The target is a ribosomal subunit interface protein from Candidatus Doudnabacteria, possibly a single domain of it.

Target sequence: MNITIKTTNFKLTNAIREYVENKLKSLYRHSGKLQIARIELEFLETKHTGEKYRAEATVDAPHAVYRAESTMTDLYASIDTLIPKIVTQIEKNKEKSVSKNRKAQRELKAQQ

Starting nanobody, numbered sequentially along the chain: EVQLVESGGGLVQAGGSLRLSCVASGITHNFNHAAWYRQPPGNERDWVATIRGDTTIYADSVKGRFTVSRDNAKNTLYLQMNSLEPEDTATYYCWDFDLLIWGQGTLVTVSS

A model of the two together, with the target as the first chain:
Amino acid sequence: MNITIKTTNFKLTNAIREYVENKLKSLYRHSGKLQIARIELEFLETKHTGEKYRAEATVDAPHAVYRAESTMTDLYASIDTLIPKIVTQIEKNKEKSVSKNRKAQRELKAQQ
Amino acid sequence: EVQLVESGGGLVQAGGSLRLSCVASGITHNFNHAAWYRQPPGNERDWVATIRGDTTIYADSVKGRFTVSRDNAKNTLYLQMNSLEPEDTATYYCWDFDLLIWGQGTLVTVSS
């Protein structure tokens, strides 16, 4: 899986890069077909909301794109929250694919 | 196959308390990096609290009322919920960042 990381309004350190890469590589437990992950991390500061970090992931697979976004006061918490959201989408897509294949097989059978 | 199993949900009056538990079936597991989420009826799953090593962090809506903890002797993750409000009504899920799996959920209903 190729991982690209873009940061806005703060520096991408080696520690942050390693953390993101390790968390995204762990997604292979749910799908070995993940190809590309694009990660955006943004530091947000306003007088009203204070300091927050936005994290967004876009993960490509052969027939699916999984997206997640989170904004929290802690950068690592924002990154962490992406993972269960992506896992949920991967697992839903697996269920959809199985159901679609069974329907196609039934329709092919019915034409014989 | 490893499953996360939540328990401790139920019906409680506003102002009351509940303690939720989460265990990993089939293995001995310490919840070193884990989280609680909740899904209110008709809504998406929202982050509640995370424990990572000795650090705990909470959503603003639950700070001061909820406490996430673990007991390594019992291999159990906990969520202590105090001063419950009707807005806390949801299905509560545990998530483990090392196992990368969701629990099946436990329903909490807070009546006014």
């Amino acid at each position: 899986m190729n991982i690209t990381i873009k940061t806005t309004n703060f520096k991408l350190t080696n520690a942050i890069r390693e953390y993101v890469e390790n968390k995204l590589k762990s997604l292979y437990r749910h799908s070995g077909k993940l190809q590309i992950a694009r990660i955006e991390l943004e530091f947000l500061e306003t007088k009203h909301t204070g300091e927050k970090y936005r994290a967004e992931a876009t993960v490509d697979a052969p027939h699916a794109v999984y997206r997640a976004e989170s904004t929290m006061t802690d950068l690592y918490a924002s990154i962490d929250t992406l993972i269960p959201k992506i896992v949920t989408q991967i697992e839903k897509n697996k269920e959809k694919s199985v159901s679609k294949n069974r329907k196609a097989q039934r329709e092919l059978k019915a034409q014989q | 196959e490893v499953q996360l199993v939540e328990s401790g949900g139920g019906l409680v009056q506003a102002g009351g308390s509940l303690r939720l538990s989460c265990v990993a079936s089939g293995i001995t597991h310490n919840f070193n990096h884990a989280a609680w989420y909740r899904q209110p009826p008709g809504n998406e799953r929202d982050w509640v609290a995370t424990i990572r090593g000795d650090t705990t962090i909470y959503a603003d809506s639950v700070k001061g009322r909820f406490t996430v903890s673990r007991d390594n002797a019992k291999n159990t993750l906990y969520l202590q919920m105090n001063s419950l409000e009707p807005e806390d009504t949801a299905t509560y899920y545990c998530w483990d960042f090392d196992l990368l799996i969701w629990g099946q959920g436990t329903l909490v209903t807070v009546s006014s």

All structures and changes in binding described here come from computation, not measurement.

## Mutant 1

What happens when the nanobody's isoleucine 57, in CDR2, changes to arginine and its phenylalanine 97, in CDR3, to leucine?

Prediction: The pair is expected to help, and this mutant becomes the parent, the design that further mutations build on. Ile57 rested against target Ala77, whereas Arg57 lies against Asp74. Leu97 keeps phenylalanine's contact with target Asp80 and adds a backbone hydrogen bond to Lys23. Nearby, binder Asp98 gains a salt bridge to target Lys23, while binder Trp47 and Leu100 reach target Thr81 and Ile83, respectively. Either mutation could be responsible.

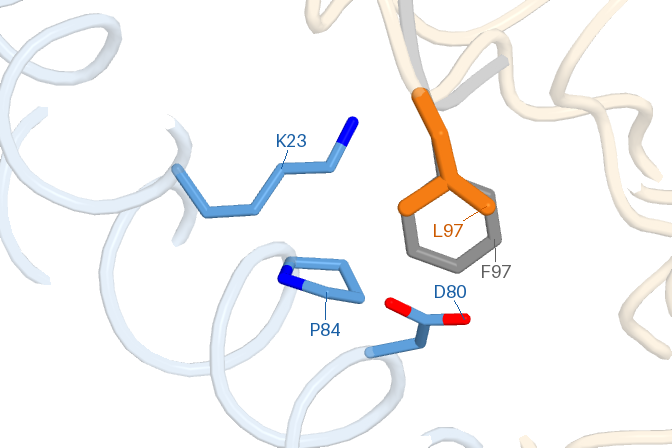
Phenylalanine 97 to leucine, with the old side chain gray, the new one orange, and target Lys23, Asp80 and Pro84 blue. These views use one predicted model apiece and draw its polar contacts as dashes; only those that persist from model to model count as bonds in the text.

## Mutant 2

How does the binder respond to changing leucine 97 to asparagine, a polar residue of similar size?

Prediction: The calculation shows no real preference, so the parent stays. The hydrogen bond to target Lys23 survives, plausibly because it uses the backbone. Packing against target Asp80 disappears, as do binder Asp98's salt bridge and binder Leu100's contact with target Ile83, at little apparent cost.

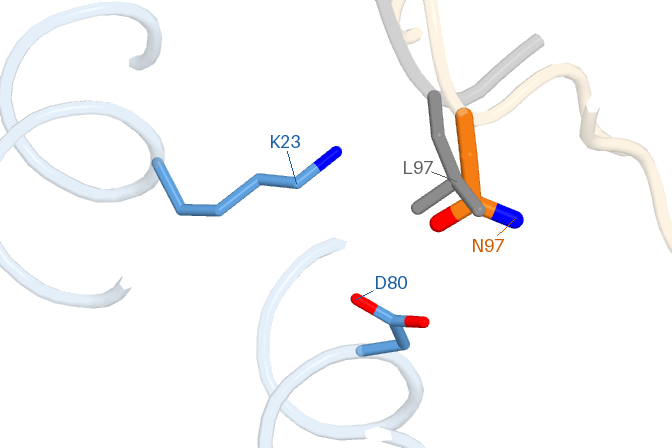
Leucine 97 to asparagine, beside target Lys23 and Asp80.

## Mutant 3

What does arginine 52 to lysine do in CDR2?

Prediction: It is expected neither to help nor to hurt, and the parent is kept. Arg52 lies against target Tyr19, which lysine only grazes. Lysine keeps the positive charge but lacks arginine's flat end group, so close packing on that ring seems dispensable here.

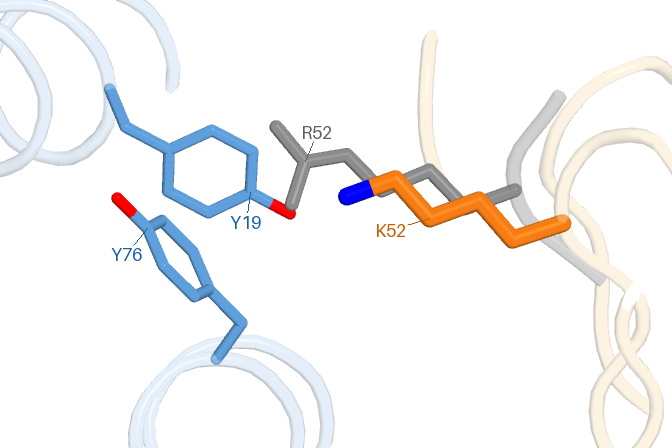
Arginine 52 to lysine, near target Tyr19 and Tyr76.

## Mutant 4

And arginine 52 to phenylalanine, which trades the charge for a ring?

Prediction: By the model, this mutant is about as likely to bind as the parent, which remains. Phe52 keeps the contact with target Tyr19 and adds Lys23, while binder Trp47 and Arg57 pick up target Ala77 and Tyr76. However, binder Tyr37 leaves target Pro84, and binder Leu97 and Leu100 lose their backbone hydrogen bonds. The gains and losses may cancel.

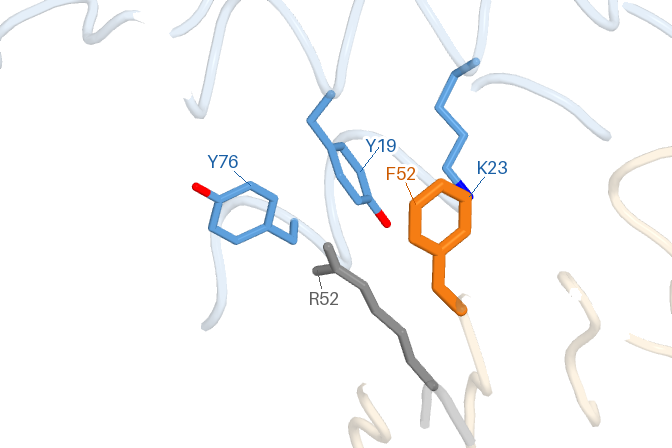
Arginine 52 to phenylalanine, with target Tyr19, Lys23 and Tyr76.

## Mutant 5

What follows from aspartate 98 to serine together with leucine 100 to glutamate, both in CDR3?

Prediction: The calculation strongly disfavors the pair, and it is dropped. In the parent, Asp98 pairs with target Lys23, and Leu100 touches target Ser26 and Ile83 while its backbone bonds to His30. The mutant cannot be placed reliably. Putting a charge beside nonpolar Ile83 may be costly, but the two mutations cannot be separated.

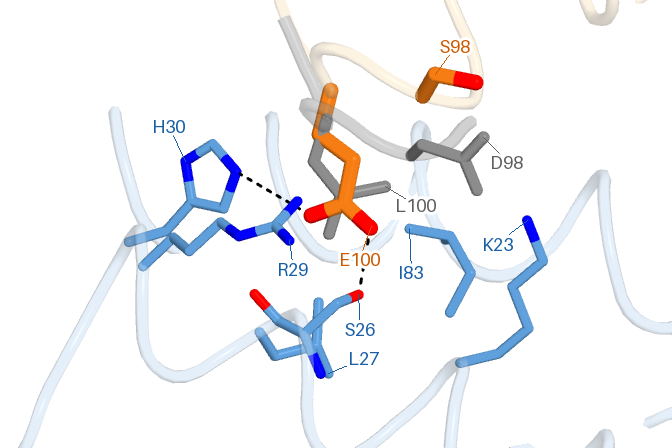
Aspartate 98 to serine and leucine 100 to glutamate, near target Lys23, Ser26, His30 and Ile83.

## Mutant 6

What about leucine 100 to serine on its own?

Prediction: Little change in binding is expected, and the parent stands. Serine gives up leucine's packing on target Ser26 and Ile83, but hydrogen-bonds to Ser26 and retains the backbone bond to His30. Binder Arg52 gains a hydrogen bond to target Tyr19, and binder Asp98 loses its salt bridge. New polar contacts may make up for the lost ones.

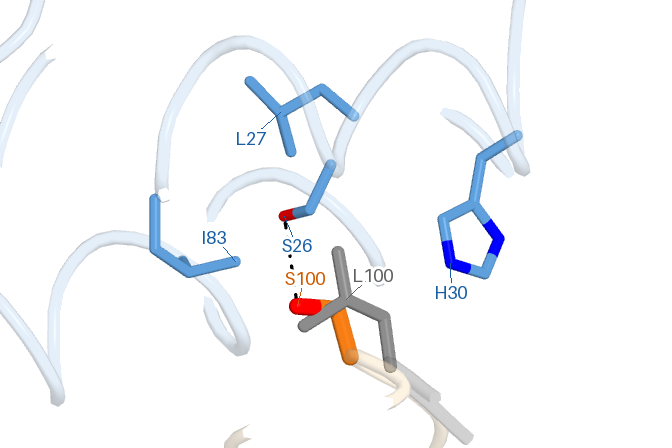
Leucine 100 to serine, among target Ser26, Leu27, His30 and Ile83.

## Mutant 7

How do threonine 50 to leucine in CDR2, arginine 52 to phenylalanine and leucine 100 to lysine fare together?

Prediction: The model finds this mutant much less likely to bind, so it is set aside. In the parent, Thr50 skims target Asp80, Arg52 meets Tyr19, and Leu100 meets Ser26, His30 and Ile83. No dependable pose emerges. Phe52 was tolerated alone, so suspicion falls on a bulkier Leu50, a charged Lys100 or the combination.

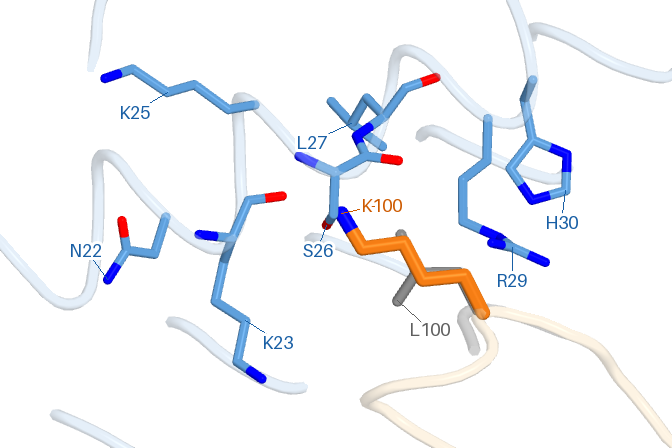
Leucine 100 to lysine, overlaid on the parent's pose near target Lys23, Ser26, Arg29 and His30.

## Mutant 8

What is the effect of shortening arginine 57 to threonine?

Prediction: This is strongly favored by the calculation, and it becomes the parent. Arg57 pressed against target Asp74, whereas Thr57 hardly reaches it. Nothing is gained elsewhere, so the contacts do not explain the result.

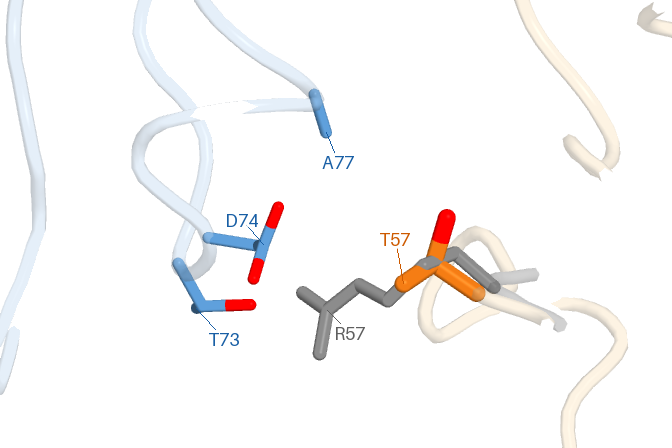
Arginine 57 to threonine, by target Thr73, Asp74 and Ala77.

## Mutant 9

With Thr57 in place, what does arginine 52 to asparagine do?

Prediction: It is expected to hurt considerably and is not kept. Arg52 now lies against target Tyr19 and Tyr76, while the shorter asparagine only brushes Tyr19. Binder Leu97 and Asp98 also lose their bonds to target Lys23, and binder Leu100 leaves target Leu27. In this parent, the long side chain may help seat CDR3.

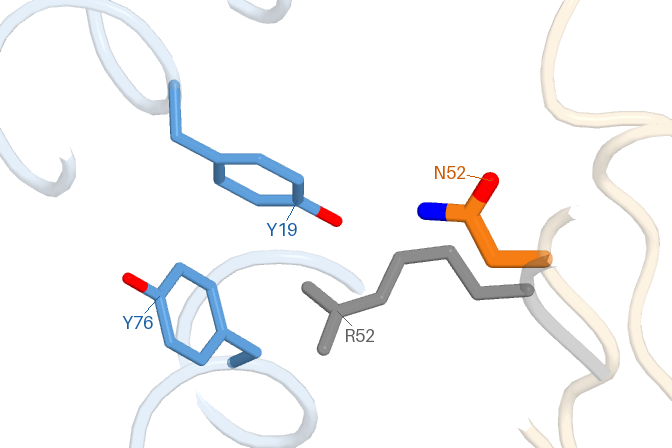
Arginine 52 to asparagine, facing target Tyr19 and Tyr76.

## Mutant 10

How does tryptophan 95 to tyrosine, in CDR3, compare with the same parent?

Prediction: Binding becomes far less likely, by the model, and the parent is unchanged. Trp95 covers target Ile83, Pro84 and Val87, a nonpolar helical patch, but the smaller tyrosine reaches only Pro84. Binder Trp47 and Leu100 also lose target Thr81 and Leu27. Leaving that patch less covered may be the cost in this setting.

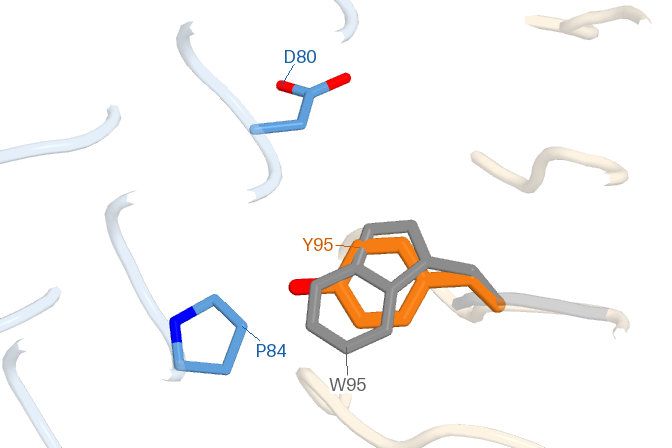
Tryptophan 95 to tyrosine, with the parent overlaid on the new pose, near target Asp80 and Pro84.

## Mutant 11

What if arginine 52 to asparagine, threonine 57 to arginine and tryptophan 95 to tyrosine are combined?

Prediction: The calculation favors the trio, which gives a new parent. As before, Asn52 lets go of target Tyr76 and only grazes Tyr19, and Tyr95 keeps only Pro84. Where Thr57 scarcely met target Asp74, Arg57 forms a salt bridge with it and also lies against Tyr76. Binder Leu100 trades target Ile83 and its backbone bond to His30 for Val87, binder Tyr37 moves from target Pro84 to Thr81, and binder His33 gains packing on target Lys23.

Each substitution was the disfavored option when compared singly. Together they may let the binder settle differently, with Leu100 covering some of the surface that tryptophan vacated.

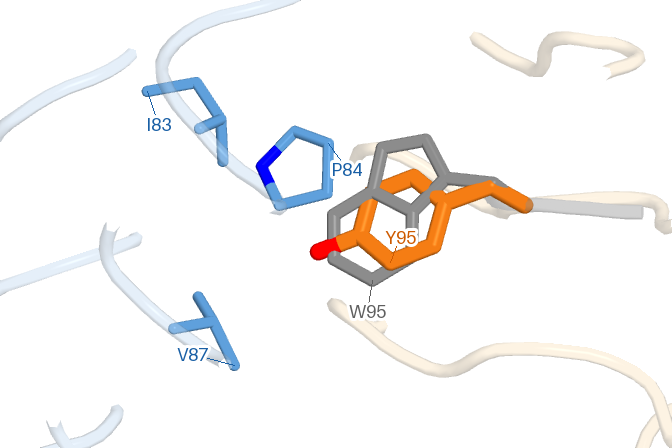
Tryptophan 95 to tyrosine, opposite target Ile83, Pro84 and Val87.

## Mutant 12

What happens on returning arginine 57 to isoleucine, the starting residue?

Prediction: A large loss is expected, so Arg57 stays. The model no longer settles on a trustworthy pose. Isoleucine cannot form arginine's salt bridge with target Asp74 and has less reach toward Tyr76, suggesting that this parent relies on those contacts.

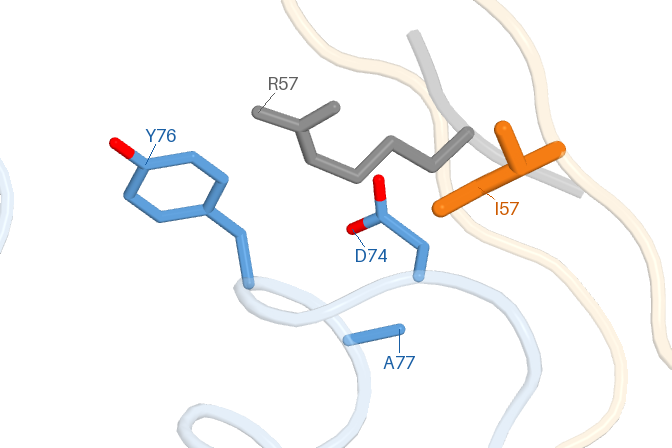
Arginine 57 to isoleucine, near target Asp74, Tyr76 and Ala77.

## Mutant 13

How does the binder take histidine 33 to tyrosine in CDR1, asparagine 52 to tryptophan and leucine 100 to histidine?

Prediction: The set is heavily disfavored by the calculation and goes no further. His33 hydrogen-bonds to target Tyr19, Lys23 and Asp80, Asn52 skims Tyr19, and Leu100 rests on His30 and Val87. The mutant's placement is uncertain. Larger rings might crowd the region around Tyr19, though no single mutation can be blamed.

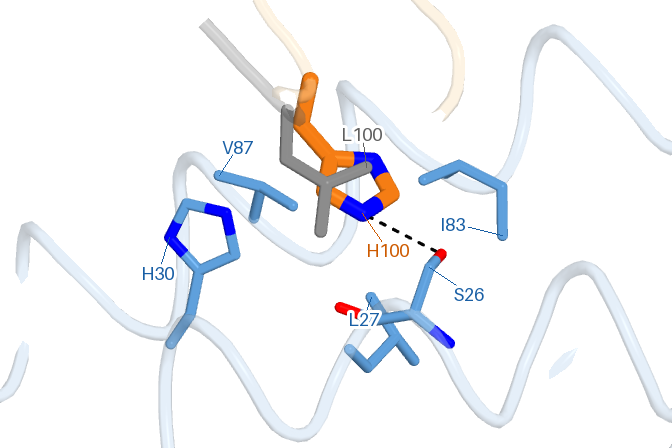
Leucine 100 to histidine, among target Leu27, His30, Ile83 and Val87.

## Mutant 14

What comes of arginine 57 to tyrosine, tyrosine 95 to leucine and leucine 97 to methionine?

Prediction: By the model, the mutant is much less likely to bind, and the parent holds. The original residues engage target Asp74 and Tyr76 (Arg57), Pro84 (Tyr95), and Lys23, Asp80 and Ile83 (Leu97). No credible complex is found. Losing the charge at 57 could be enough, as mutant 12 suggests.

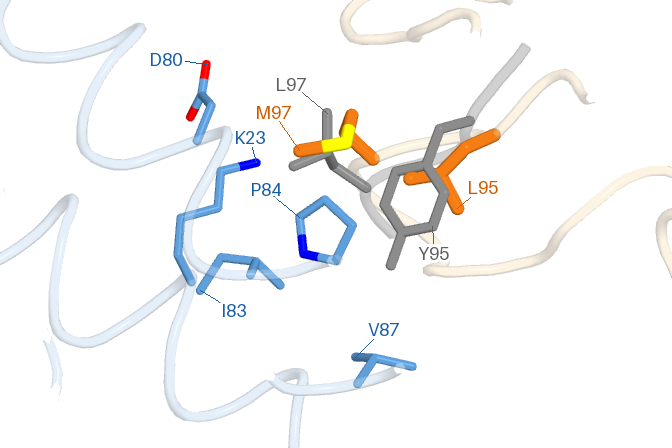
Tyrosine 95 to leucine and leucine 97 to methionine, near target Lys23, Asp80, Ile83 and Pro84.

## Mutant 15

What about arginine 57 to threonine, tyrosine 95 to tryptophan and leucine 97 to phenylalanine, all residues from earlier parents?

Prediction: Together they are expected to hurt badly, and none is adopted. The pose is too uncertain to tell whether the larger rings preserve the contacts with target Asp80, Ile83 and Pro84. Threonine cannot supply the salt bridge to target Asp74, and these residues have not previously appeared all together with binder Asn52.

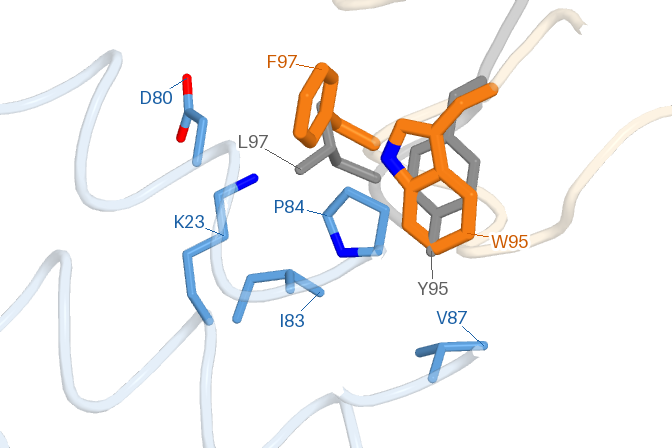
Tyrosine 95 to tryptophan and leucine 97 to phenylalanine, near target Asp80, Ile83, Pro84 and Val87.

## Mutant 16

How does CDR3 respond to tyrosine 95 to isoleucine, aspartate 98 to glutamine and leucine 100 to serine?

Prediction: The calculation weighs heavily against this mutant, leaving the parent in place. No reliable arrangement appears. The mutations remove the ring on target Pro84, the charge paired with Lys23, and the leucine against His30 and Val87. Ser100 was tolerated beside Trp95, but leucine may matter more without that large neighbor.

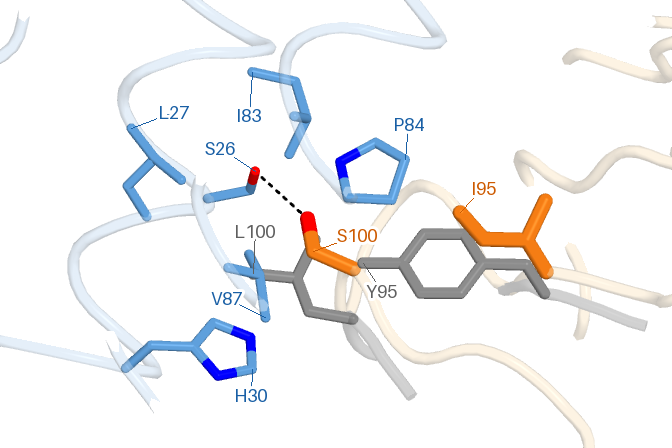
Tyrosine 95 to isoleucine and leucine 100 to serine, near target His30, Ile83, Pro84 and Val87.

## Mutant 17

What do arginine 57 to threonine and leucine 97 to phenylalanine do when Tyr95 is retained?

Prediction: They make binding far less likely, by the model, and are discarded. Thr57 has no consistent contact to replace those with target Asp74 and Tyr76. Phe97 still touches target Asp80 and Ile83 but lacks the backbone bond to Lys23. Binder Asp98 loses its salt bridge, and binder Trp47 leaves target Thr81, to which binder Tyr37 now hydrogen-bonds. The combined loss of charge pairing may explain the drop.

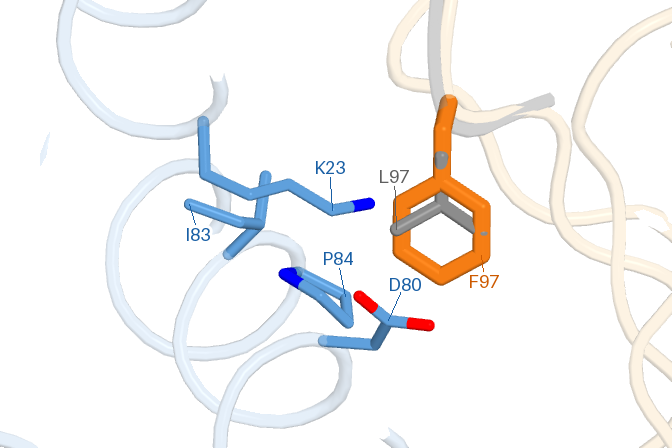
Leucine 97 to phenylalanine, beside target Lys23, Asp80, Ile83 and Pro84.

## Mutant 18

What results from histidine 33 to aspartate with arginine 57 to valine?

Prediction: The pair is expected to hurt substantially, so the parent is retained. The model cannot position this mutant with confidence. Aspartate would put a negative charge where His33 bonds to target Asp80, and valine cannot pair with target Asp74. Either could contribute.

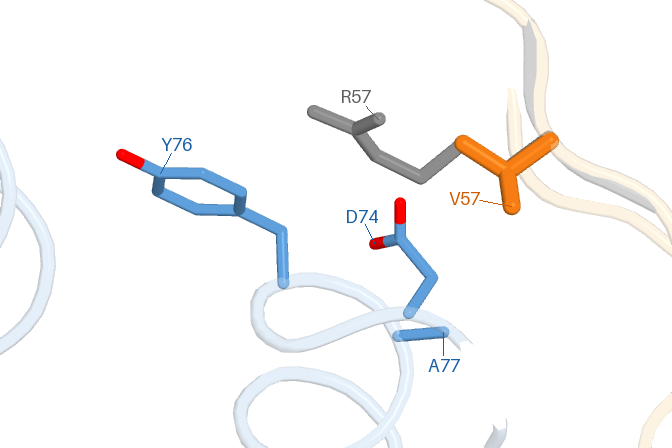
Arginine 57 to valine, overlaid on the parent's pose near target Asp74, Tyr76 and Ala77.

## The resulting design

Mutant 11 is the best overall, with a confidently modelled interface, and is predicted to be far more likely to bind than the starting nanobody. It carries arginine 52 to asparagine, isoleucine 57 to arginine, tryptophan 95 to tyrosine and phenylalanine 97 to leucine.

Its sequence: EVQLVESGGGLVQAGGSLRLSCVASGITHNFNHAAWYRQPPGNERDWVATINGDTTRYADSVKGRFTVSRDNAKNTLYLQMNSLEPEDTATYYCYDLDLLIWGQGTLVTVSS

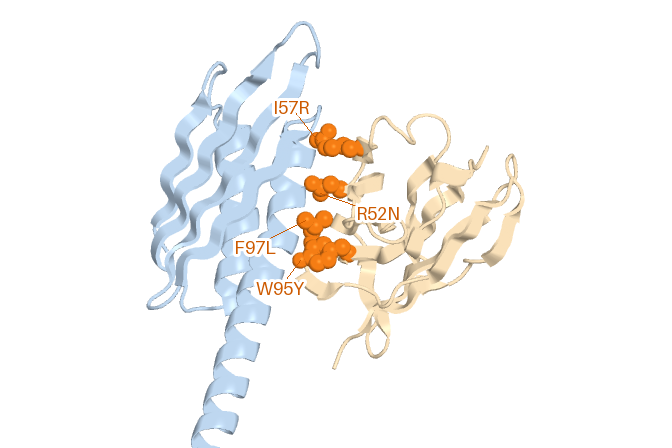
The whole complex, with the target pale blue, the binder pale orange and side chains that differ from the start as orange spheres.

## What this target wants

The predictions favor a binder that combines polar anchors with nonpolar cover for the target's helices. Binder His33 supplies hydrogen bonds to target Tyr19, Lys23 and Asp80, a negative Asp98 meets target Lys23, and a long, positive Arg57 meets target Asp74 and Tyr76. Aromatic Tyr37, Trp47, Tyr95 and Trp102 on the binder cover target Met72, Ala77, Thr81 and Pro84. Binder Leu97 and Leu100 add packing on target Asp80, Ile83, His30 and Val87, although an earlier parent tolerated a small polar residue at either position.

Binder positions 52, 57 and 95 are best chosen together. The calculation favors Thr57 alongside Arg52 and Trp95, and prefers Asn52 and Tyr95 when both accompany Arg57. In that last setting, avoid removing the arginine. Replacing His33 or Asp98, putting a charge at 100, or putting a nonaromatic residue at 95 also looks risky, though each was tried only alongside other mutations.